# Changing a nanobody against a Clostridium conserved domain protein

A helical tryptophan, among hydrophobic side chains, marks the binding site on this target, a conserved domain protein from Clostridium. Every structure and binding effect described here is predicted by computation, and none is measured.

Target sequence: MAKQFVEGNKYVFSAKKFKNQCRKDGISIKSITWYKSIDGRLVKTKDEFSGVCDGLYIDRSWCKCIENNQVRL

Starting nanobody (VHH): QVQLQESGGGLVQPGGSLRLSCAASGFTSSNSVDSWVRQAPGKGLEVVSDIFSLSGTTYYADSVRGRFTISRDNAKNTLYLQMNSLKPEDTAVYYCAKMSFSRDTPLKFYRGPGTQVTVSS

Predicted structure:
């Protein structure tokens, strides 16, 4: 079940979650380092499944929720 | 059906310049990170530079900062590396790589066969 971005919550890009997802998908990351450069940066949500971090569209599964604001309305 | 092909390598004297190209075909997504990665003789892989395809944000290894410039021509779907002030330490096979992002499929990582750059007097 894919996690979704929740309106009002705050998320950051997680290098750890990105690496874990690559491992699950069978993708070697030994020849890439860009994800380290954006670790911990704030994600601007676009919809339930995608956000933008430093100009890159990224997946919810690569993000950590750092503030659960359960906003109504 | 996805292909990456590097070109522009060769032999050059120290202090010289080369421009590498990487032609990409079979891609439909513009959300990607494009990279140049090199492997010097007897060494591991080193990521030289990255560019985020949508924003144009770039990153460089310290060993090449100020000497190399990564760029893209989106109309030609071609990635470039302008290499100036070349040093013998830059001698390596240079690969282009692409990590493509799509919401509906797993991440895809692609790497070309590489092009040899030799910097020697």
């Amino acid at each position: 079940m894919a996690k979704q971005f929740v309106e009002g919550n705050k998320y950051v890009f997680s290098a750890k979650k990105f690496k874990n997802q690559c491992r699950k998908d069978g993708i070697s990351i030994k020849s890439i380092t860009w994800y380290k450069s954006i670790d911990g940066r704030l994600v601007k949500t676009k919809d339930e499944f995608s956000g933008v971090c430093d100009g890159l569209y990224i997946d919810r599964s690569w993000c950590k929720c750092i503030e659960n604001n359960q906003v109504r309305l | 059906q996805v292909q990456l092909q590097e070109s522009g390598g060769g032999l050059v004297q120290p202090g010289g310049s080369l421009r590498l190209s990487c032609a990409a075909s079979g891609f439909t997504s513009s959300n990607s990170v494009d990279s140049w990665v090199r492997q010097a003789p007897g060494k591991g892989l080193e990521v030289v530079s990255d560019i985020f395809s949508l924003s144009g944000t770039t990153y460089y290894a310290d060993s090449v900062r100020g000497r190399f410039t990564i760029s893209r021509d989106n109309a030609k779907n071609t990635l470039y590396l302008q290499m100036n002030s070349l040093k013998p330490e830059d001698t390596a096979v240079y690969y282009c790589a692409k990590m493509s992002f799509s919401r509906d499929t797993p991440l895809k990582f692609y790497r070309g066969p590489g092009t040899q750059v030799t910097v020697s007097s």

Numbering is sequential along each chain, not by an antibody scheme. The target's tryptophan, W34, initially meets binder residues from all three variable loops: V33 in CDR1, D50 and F52 in CDR2, and M99 and F101 in CDR3. Each round changes the running best binder, at first the starting design, and is judged against it.

## Round 1: Y to A at position 59

What happens when alanine replaces this CDR2 tyrosine?

Result: The change is predicted to be severely damaging. Y59 rests against target S37 and hydrogen-bonds to target D54. Alanine has neither ring nor hydroxyl, which may explain why the variant cannot be placed reliably.

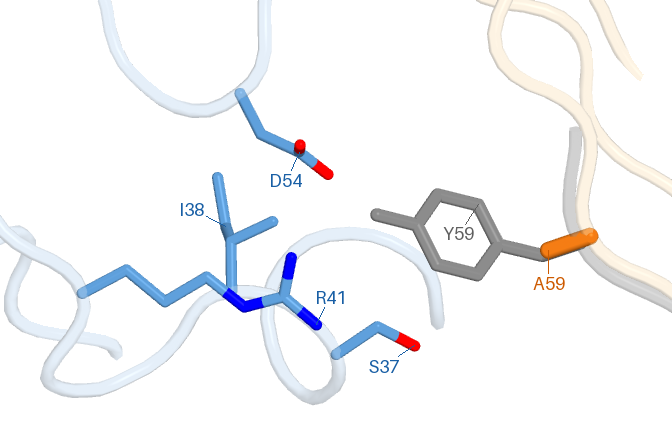
Y to A at position 59, overlaid on the earlier pose, with the old side chain gray, the new one orange and target S37, I38, R41 and D54 blue. Each close-up shows one of several predicted models, with close polar atoms joined by dashes; a bond that most other predictions lack is treated as absent in the text.

## Round 2: S to R at position 32, F to E at position 109

How do new charges in CDR1 and CDR3 fare together?

Result: The pair greatly underperforms in silico, leaving the binding geometry uncertain. S32 grazes target L56, and F109 lies against target I32. Both changes put charge beside hydrophobic residues, so either could be responsible.

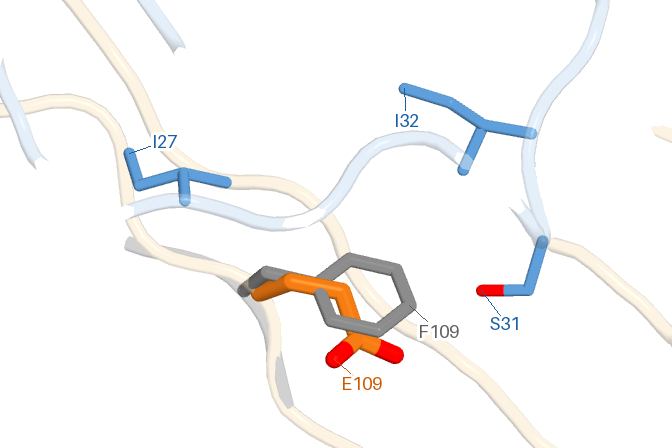
F to E at position 109, overlaid on the earlier pose, with target I27, S31 and I32.

## Round 3: T to N at position 57

Does an amide suit this CDR2 position?

Result: The variant underperforms in silico. T57 only brushes target D54, and asparagine yields no dependable model of the complex. So faint a contact does not explain the loss.

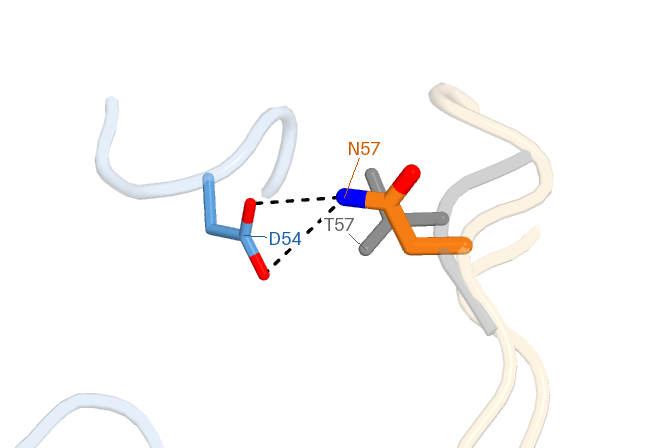
T to N at position 57, with target D54.

## Round 4: L to W at position 54

How does tryptophan compare with this CDR2 leucine?

Result: Heavy damage is predicted. Binder L54 leans on target Y57, whereas the variant has no clear placement. The broad indole may be too bulky here.

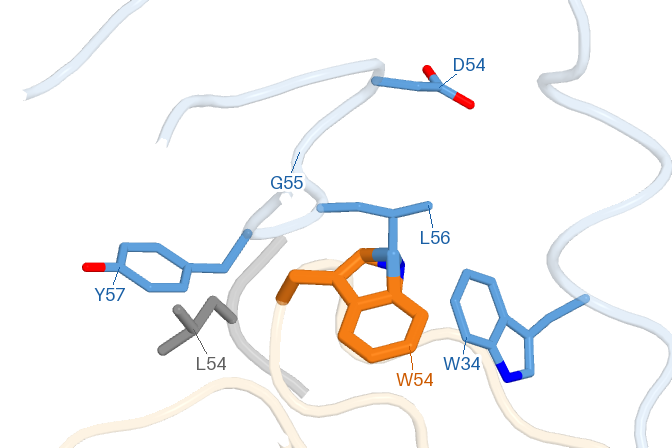
L to W at position 54, with target W34 and D54 through Y57.

## Round 5: F to Y at position 101

What does adding a hydroxyl to this CDR3 ring do?

Result: It is predicted to be highly damaging. F101 nestles among target W34, L56 and W62, but no convincing complex emerges with tyrosine. The hydroxyl plausibly crowds this patch or is buried without a partner.

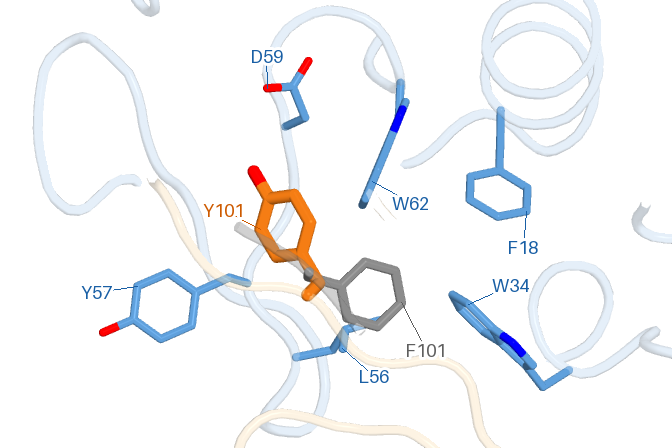
F to Y at position 101, with target F18, W34, L56 and W62.

## Round 6: T to K at position 57

How does a positive charge fare at this CDR2 site?

Result: Lysine underperforms in silico. T57 skims target D54, so a salt bridge is conceivable, but the variant's position is too uncertain to support one. The contacts leave the cause open.

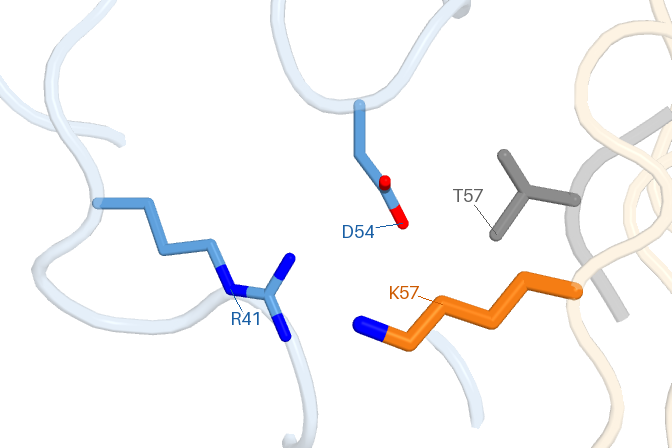
T to K at position 57, with target R41 and D54.

## Round 7: F to L at position 52, S to P at position 55

What follows when CDR2 takes both leucine and proline?

Result: The combination underperforms by a wide margin in silico, with no settled orientation. F52 spans target W34, I38, D54 and L56, while S55 meets target G55. Leucine may underfill the ring's space, or proline may distort the loop.

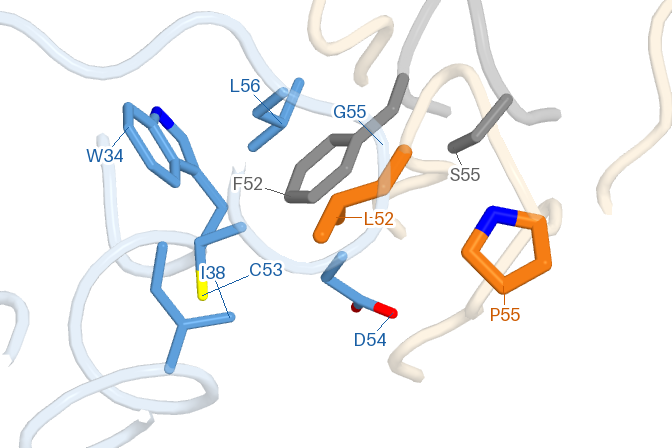
F to L at position 52 and S to P at position 55, with target W34, I38, D54, G55 and L56.

## Round 8: F to Y at position 52, L to M at position 107

How do conservative changes in CDR2 and CDR3 combine?

Result: Together they are predicted to be very damaging, and the complex is unresolved. F52 adjoins target W34, and L107 touches target F18, I27 and W62. A polar hydroxyl or a more flexible chain could disturb this packing, but their effects cannot be separated.

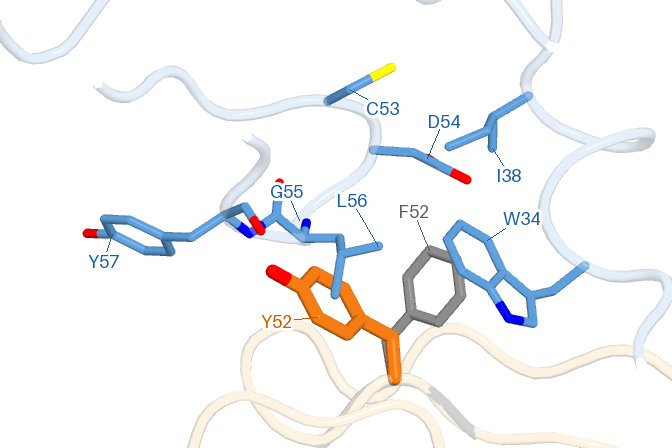
F to Y at position 52, overlaid on the earlier pose, with target W34, I38, D54 and L56.

## Round 9: L to F at position 54

Does a phenyl ring suit this CDR2 position?

Result: The change is predicted to be damaging, though less so than tryptophan. No reliable arrangement replaces leucine's contact with target Y57. Both aromatic variants suggest a preference for a smaller, aliphatic shape.

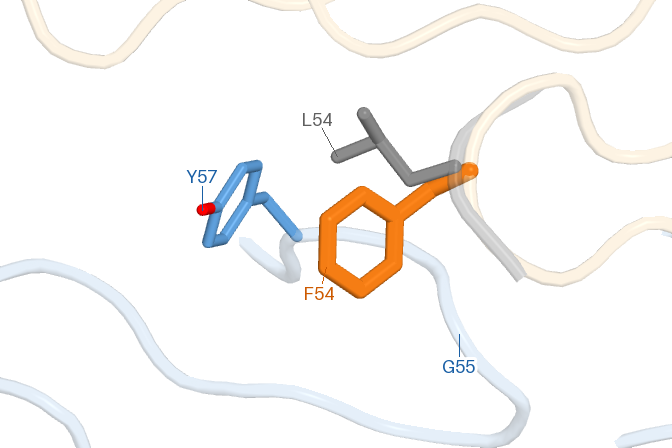
L to F at position 54, with target G55 and Y57.

## Round 10: N to M at position 31

What does methionine do in place of this CDR1 amide?

Result: It strongly underperforms in silico. N31 lies against target Y57 and hydrogen-bonds to its backbone. Methionine cannot reproduce that bond, a likely reason the variant lacks a well-defined fit.

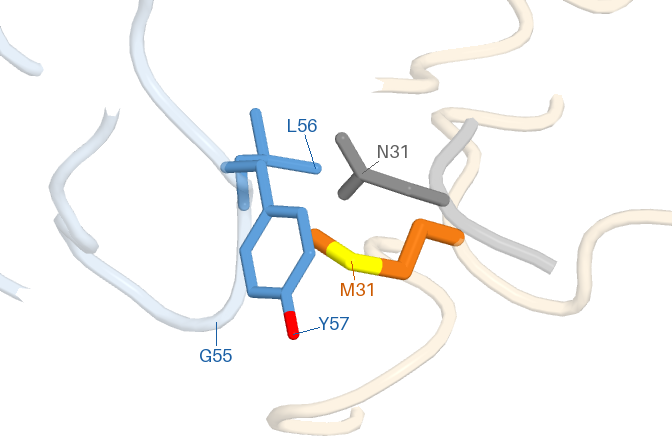
N to M at position 31, with target G55, L56 and Y57.

## Round 11: D to R at position 104

What comes of reversing this CDR3 charge?

Result: The reversal is predicted to be highly advantageous and joins the running best. D104 has no lasting target contact, whereas R104 reaches target F49, and binder F101 gains contact with target F18. Arginine can lie along an aromatic ring, and its charge may also suit a region bearing target D47, E48 and D59.

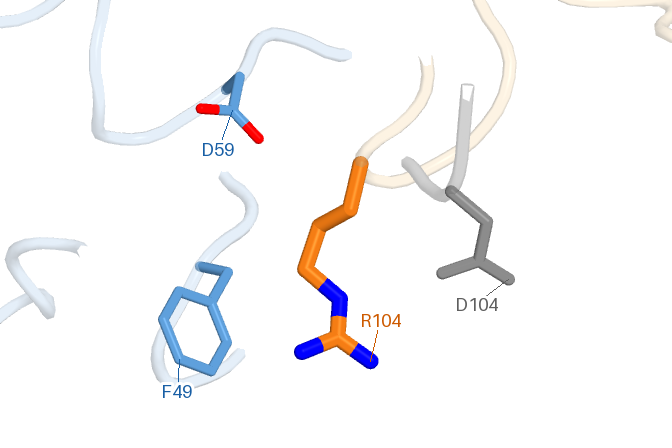
D to R at position 104, with target F49 and D59.

## Round 12: F to L at position 109

How does leucine compare with this CDR3 phenylalanine?

Result: Leucine underperforms in silico, so F109 stays. Both touch target I27 and I32, but contacts shift elsewhere. Binder N31 moves its hydrogen bond from the backbone of target Y57 to that of G55, binder S55 trades target G55 for D54, and binder L54 loses target Y57. The larger ring may help hold the nanobody's orientation.

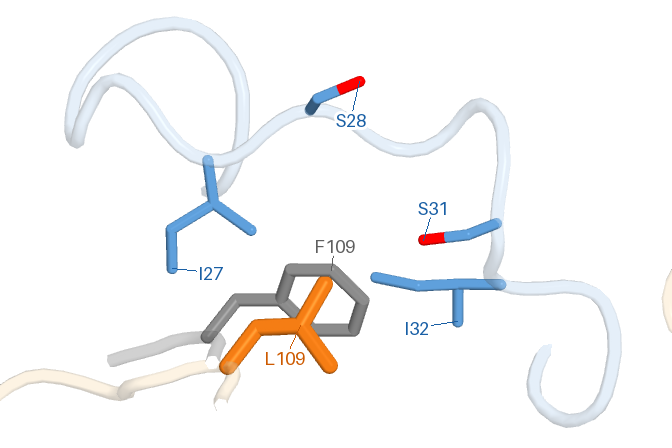
F to L at position 109, with target I27, S28, S31 and I32.

## Round 13: S to T at position 32, D to P at position 50

What do threonine in CDR1 and proline in CDR2 do together?

Result: Severe damage is predicted, with no trustworthy placement. S32 lightly touches target L56, and D50 sits against target W34. Proline could disrupt the backbone, or threonine's methyl could crowd its loop.

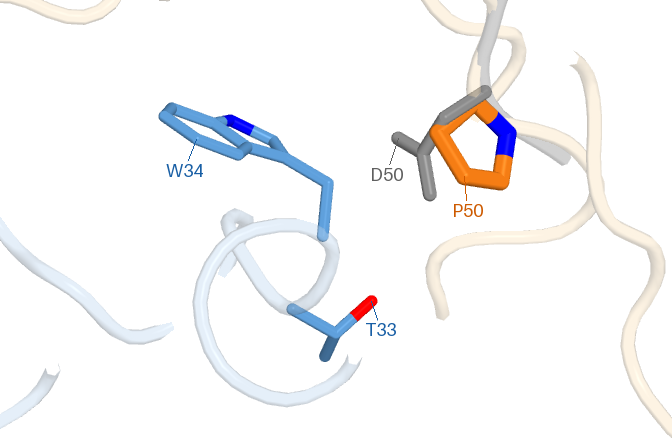
D to P at position 50, overlaid on the earlier pose, with target T33 and W34.

## Round 14: F to I at position 101

How does a branched side chain fare at this CDR3 site?

Result: Isoleucine outperforms the running best in silico and is carried forward. It keeps phenylalanine's contacts with target L56 and W62 but gives up F18 and W34. The contacts alone do not explain the gain, though a tight hydrophobic space would fit both this outcome and tyrosine's.

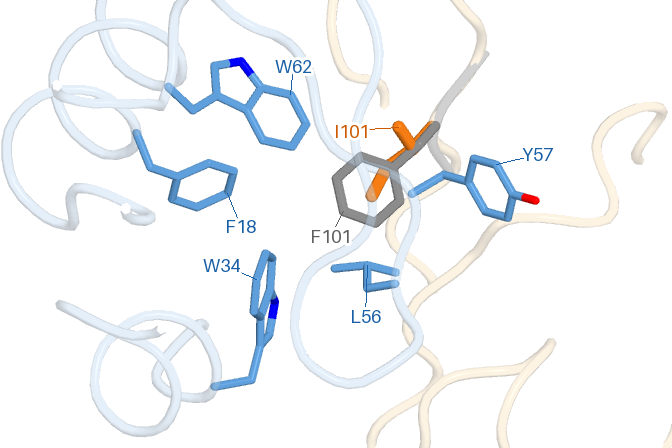
F to I at position 101, with target F18, W34, L56 and W62.

## Round 15: S to A at position 53, T to N at position 57

What happens when alanine accompanies asparagine in CDR2?

Result: The pair is predicted to be advantageous, and both are kept. Position 53 has no steady target contact before or after. T57 by now hydrogen-bonds to the backbone of target D54; N57 retains that bond and adds one to the side chain. Binder R103 also gains a salt bridge with target E48. Asparagine alone underperforms in round 3, so the difference could reflect A53, the intervening CDR3 changes, or both.

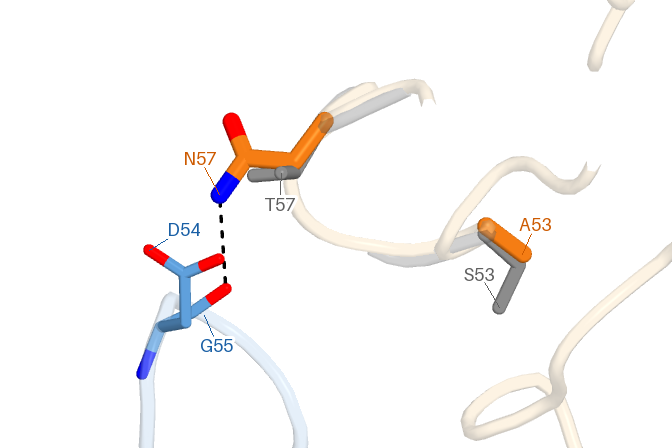
S to A at position 53 and T to N at position 57, with target D54 and G55.

## Round 16: N to L at position 31, S to Q at position 55

How do leucine in CDR1 and glutamine in CDR2 combine?

Result: They underperform badly in silico, leaving the interface undefined. Leucine cannot make N31's bond to the backbone of target Y57, and glutamine may be too long where S55 meets target G55. Either could account for the drop.

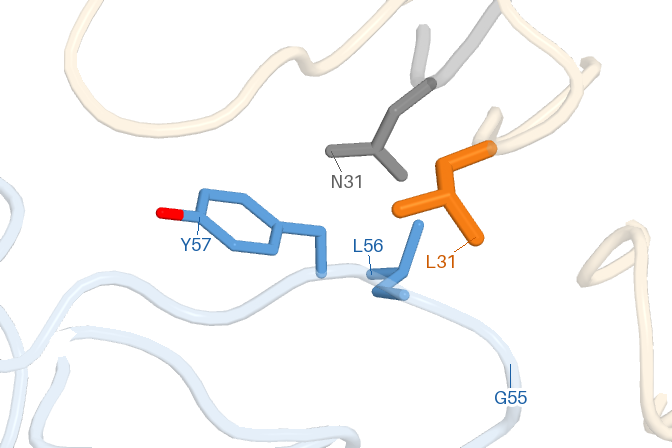
N to L at position 31, with target G55, L56 and Y57.

## Round 17: N to R at position 31, D to R at position 50

What follows from placing arginine in both CDR1 and CDR2?

Result: The changes are predicted to be severely damaging, and no credible complex emerges. Long, positive side chains replace compact ones against target Y57 and W34. Crowding at either site is plausible.

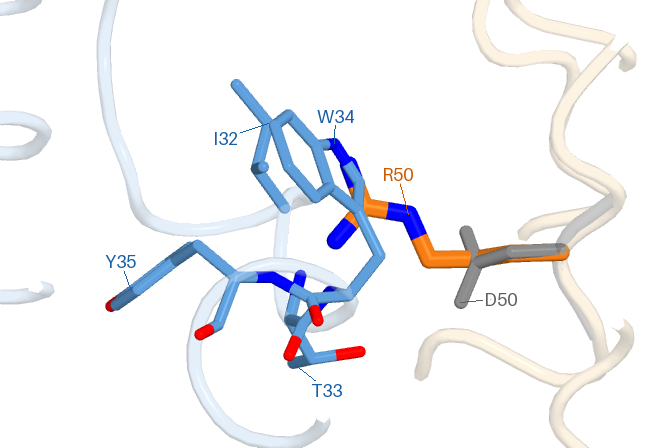
D to R at position 50, overlaid on the earlier pose, with target I32, T33, W34 and Y35.

## Round 18: S to G at position 32

How does glycine fare in this CDR1 position?

Result: It greatly underperforms in silico, with an uncertain binding mode. S32's glancing contact with target L56 hardly explains this. Glycine may loosen the loop that presents binder N31 and V33.

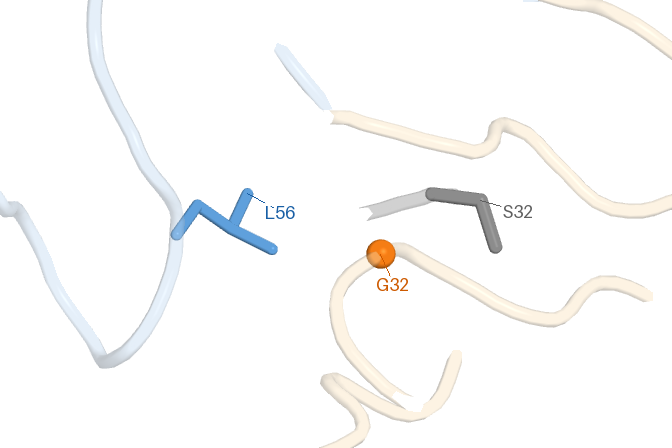
S to G at position 32, with target L56.

## What does this target want from a binder?

The overall best design combines S to A at position 53, T to N at position 57, F to I at position 101 and D to R at position 104. It far outperforms the start in silico, with a confidently predicted interface.

Final sequence: QVQLQESGGGLVQPGGSLRLSCAASGFTSSNSVDSWVRQAPGKGLEVVSDIFALSGNTYYADSVRGRFTISRDNAKNTLYLQMNSLKPEDTAVYYCAKMSISRRTPLKFYRGPGTQVTVSS

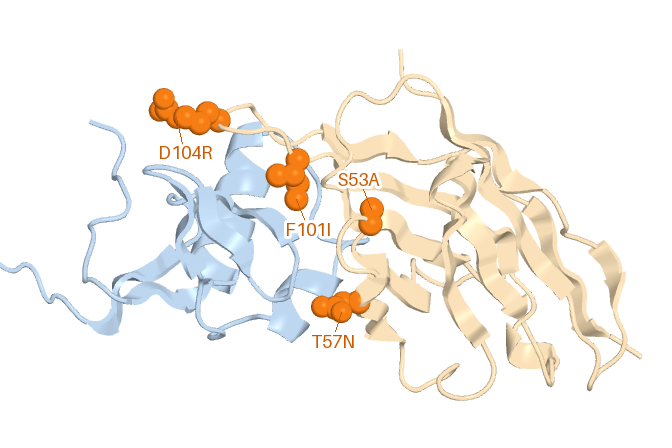
The final complex, with the target pale blue, the binder pale orange and side chains that differ from the start as orange spheres.

The predictions favor a largely hydrophobic cover over target W34 and its surroundings. Binder V33, D50, F52 and M99 meet the tryptophan, a compact nonpolar I101 meets target L56 and W62, and L107 reaches target F18 and W62. Phenylalanine is preferred to leucine at position 109, beside target I27 and I32, while leucine is preferred to aromatics at position 54.

Around that core, they favor hydrogen-bonding side chains: binder N31 for the backbone of target Y57, and binder Y59 and N57, the latter alongside A53, for target D54. Arginines suit the target's acidic and aromatic stretch, with binder R104 on F49 and binder R103 pairing with D47 and E48.

The predictions argue against methionine at position 31, glycine at 32, lysine at 57, alanine at 59 and tyrosine at 101. Changes at 50, 52, 55 and 107 also call for caution, although that evidence comes only from paired changes.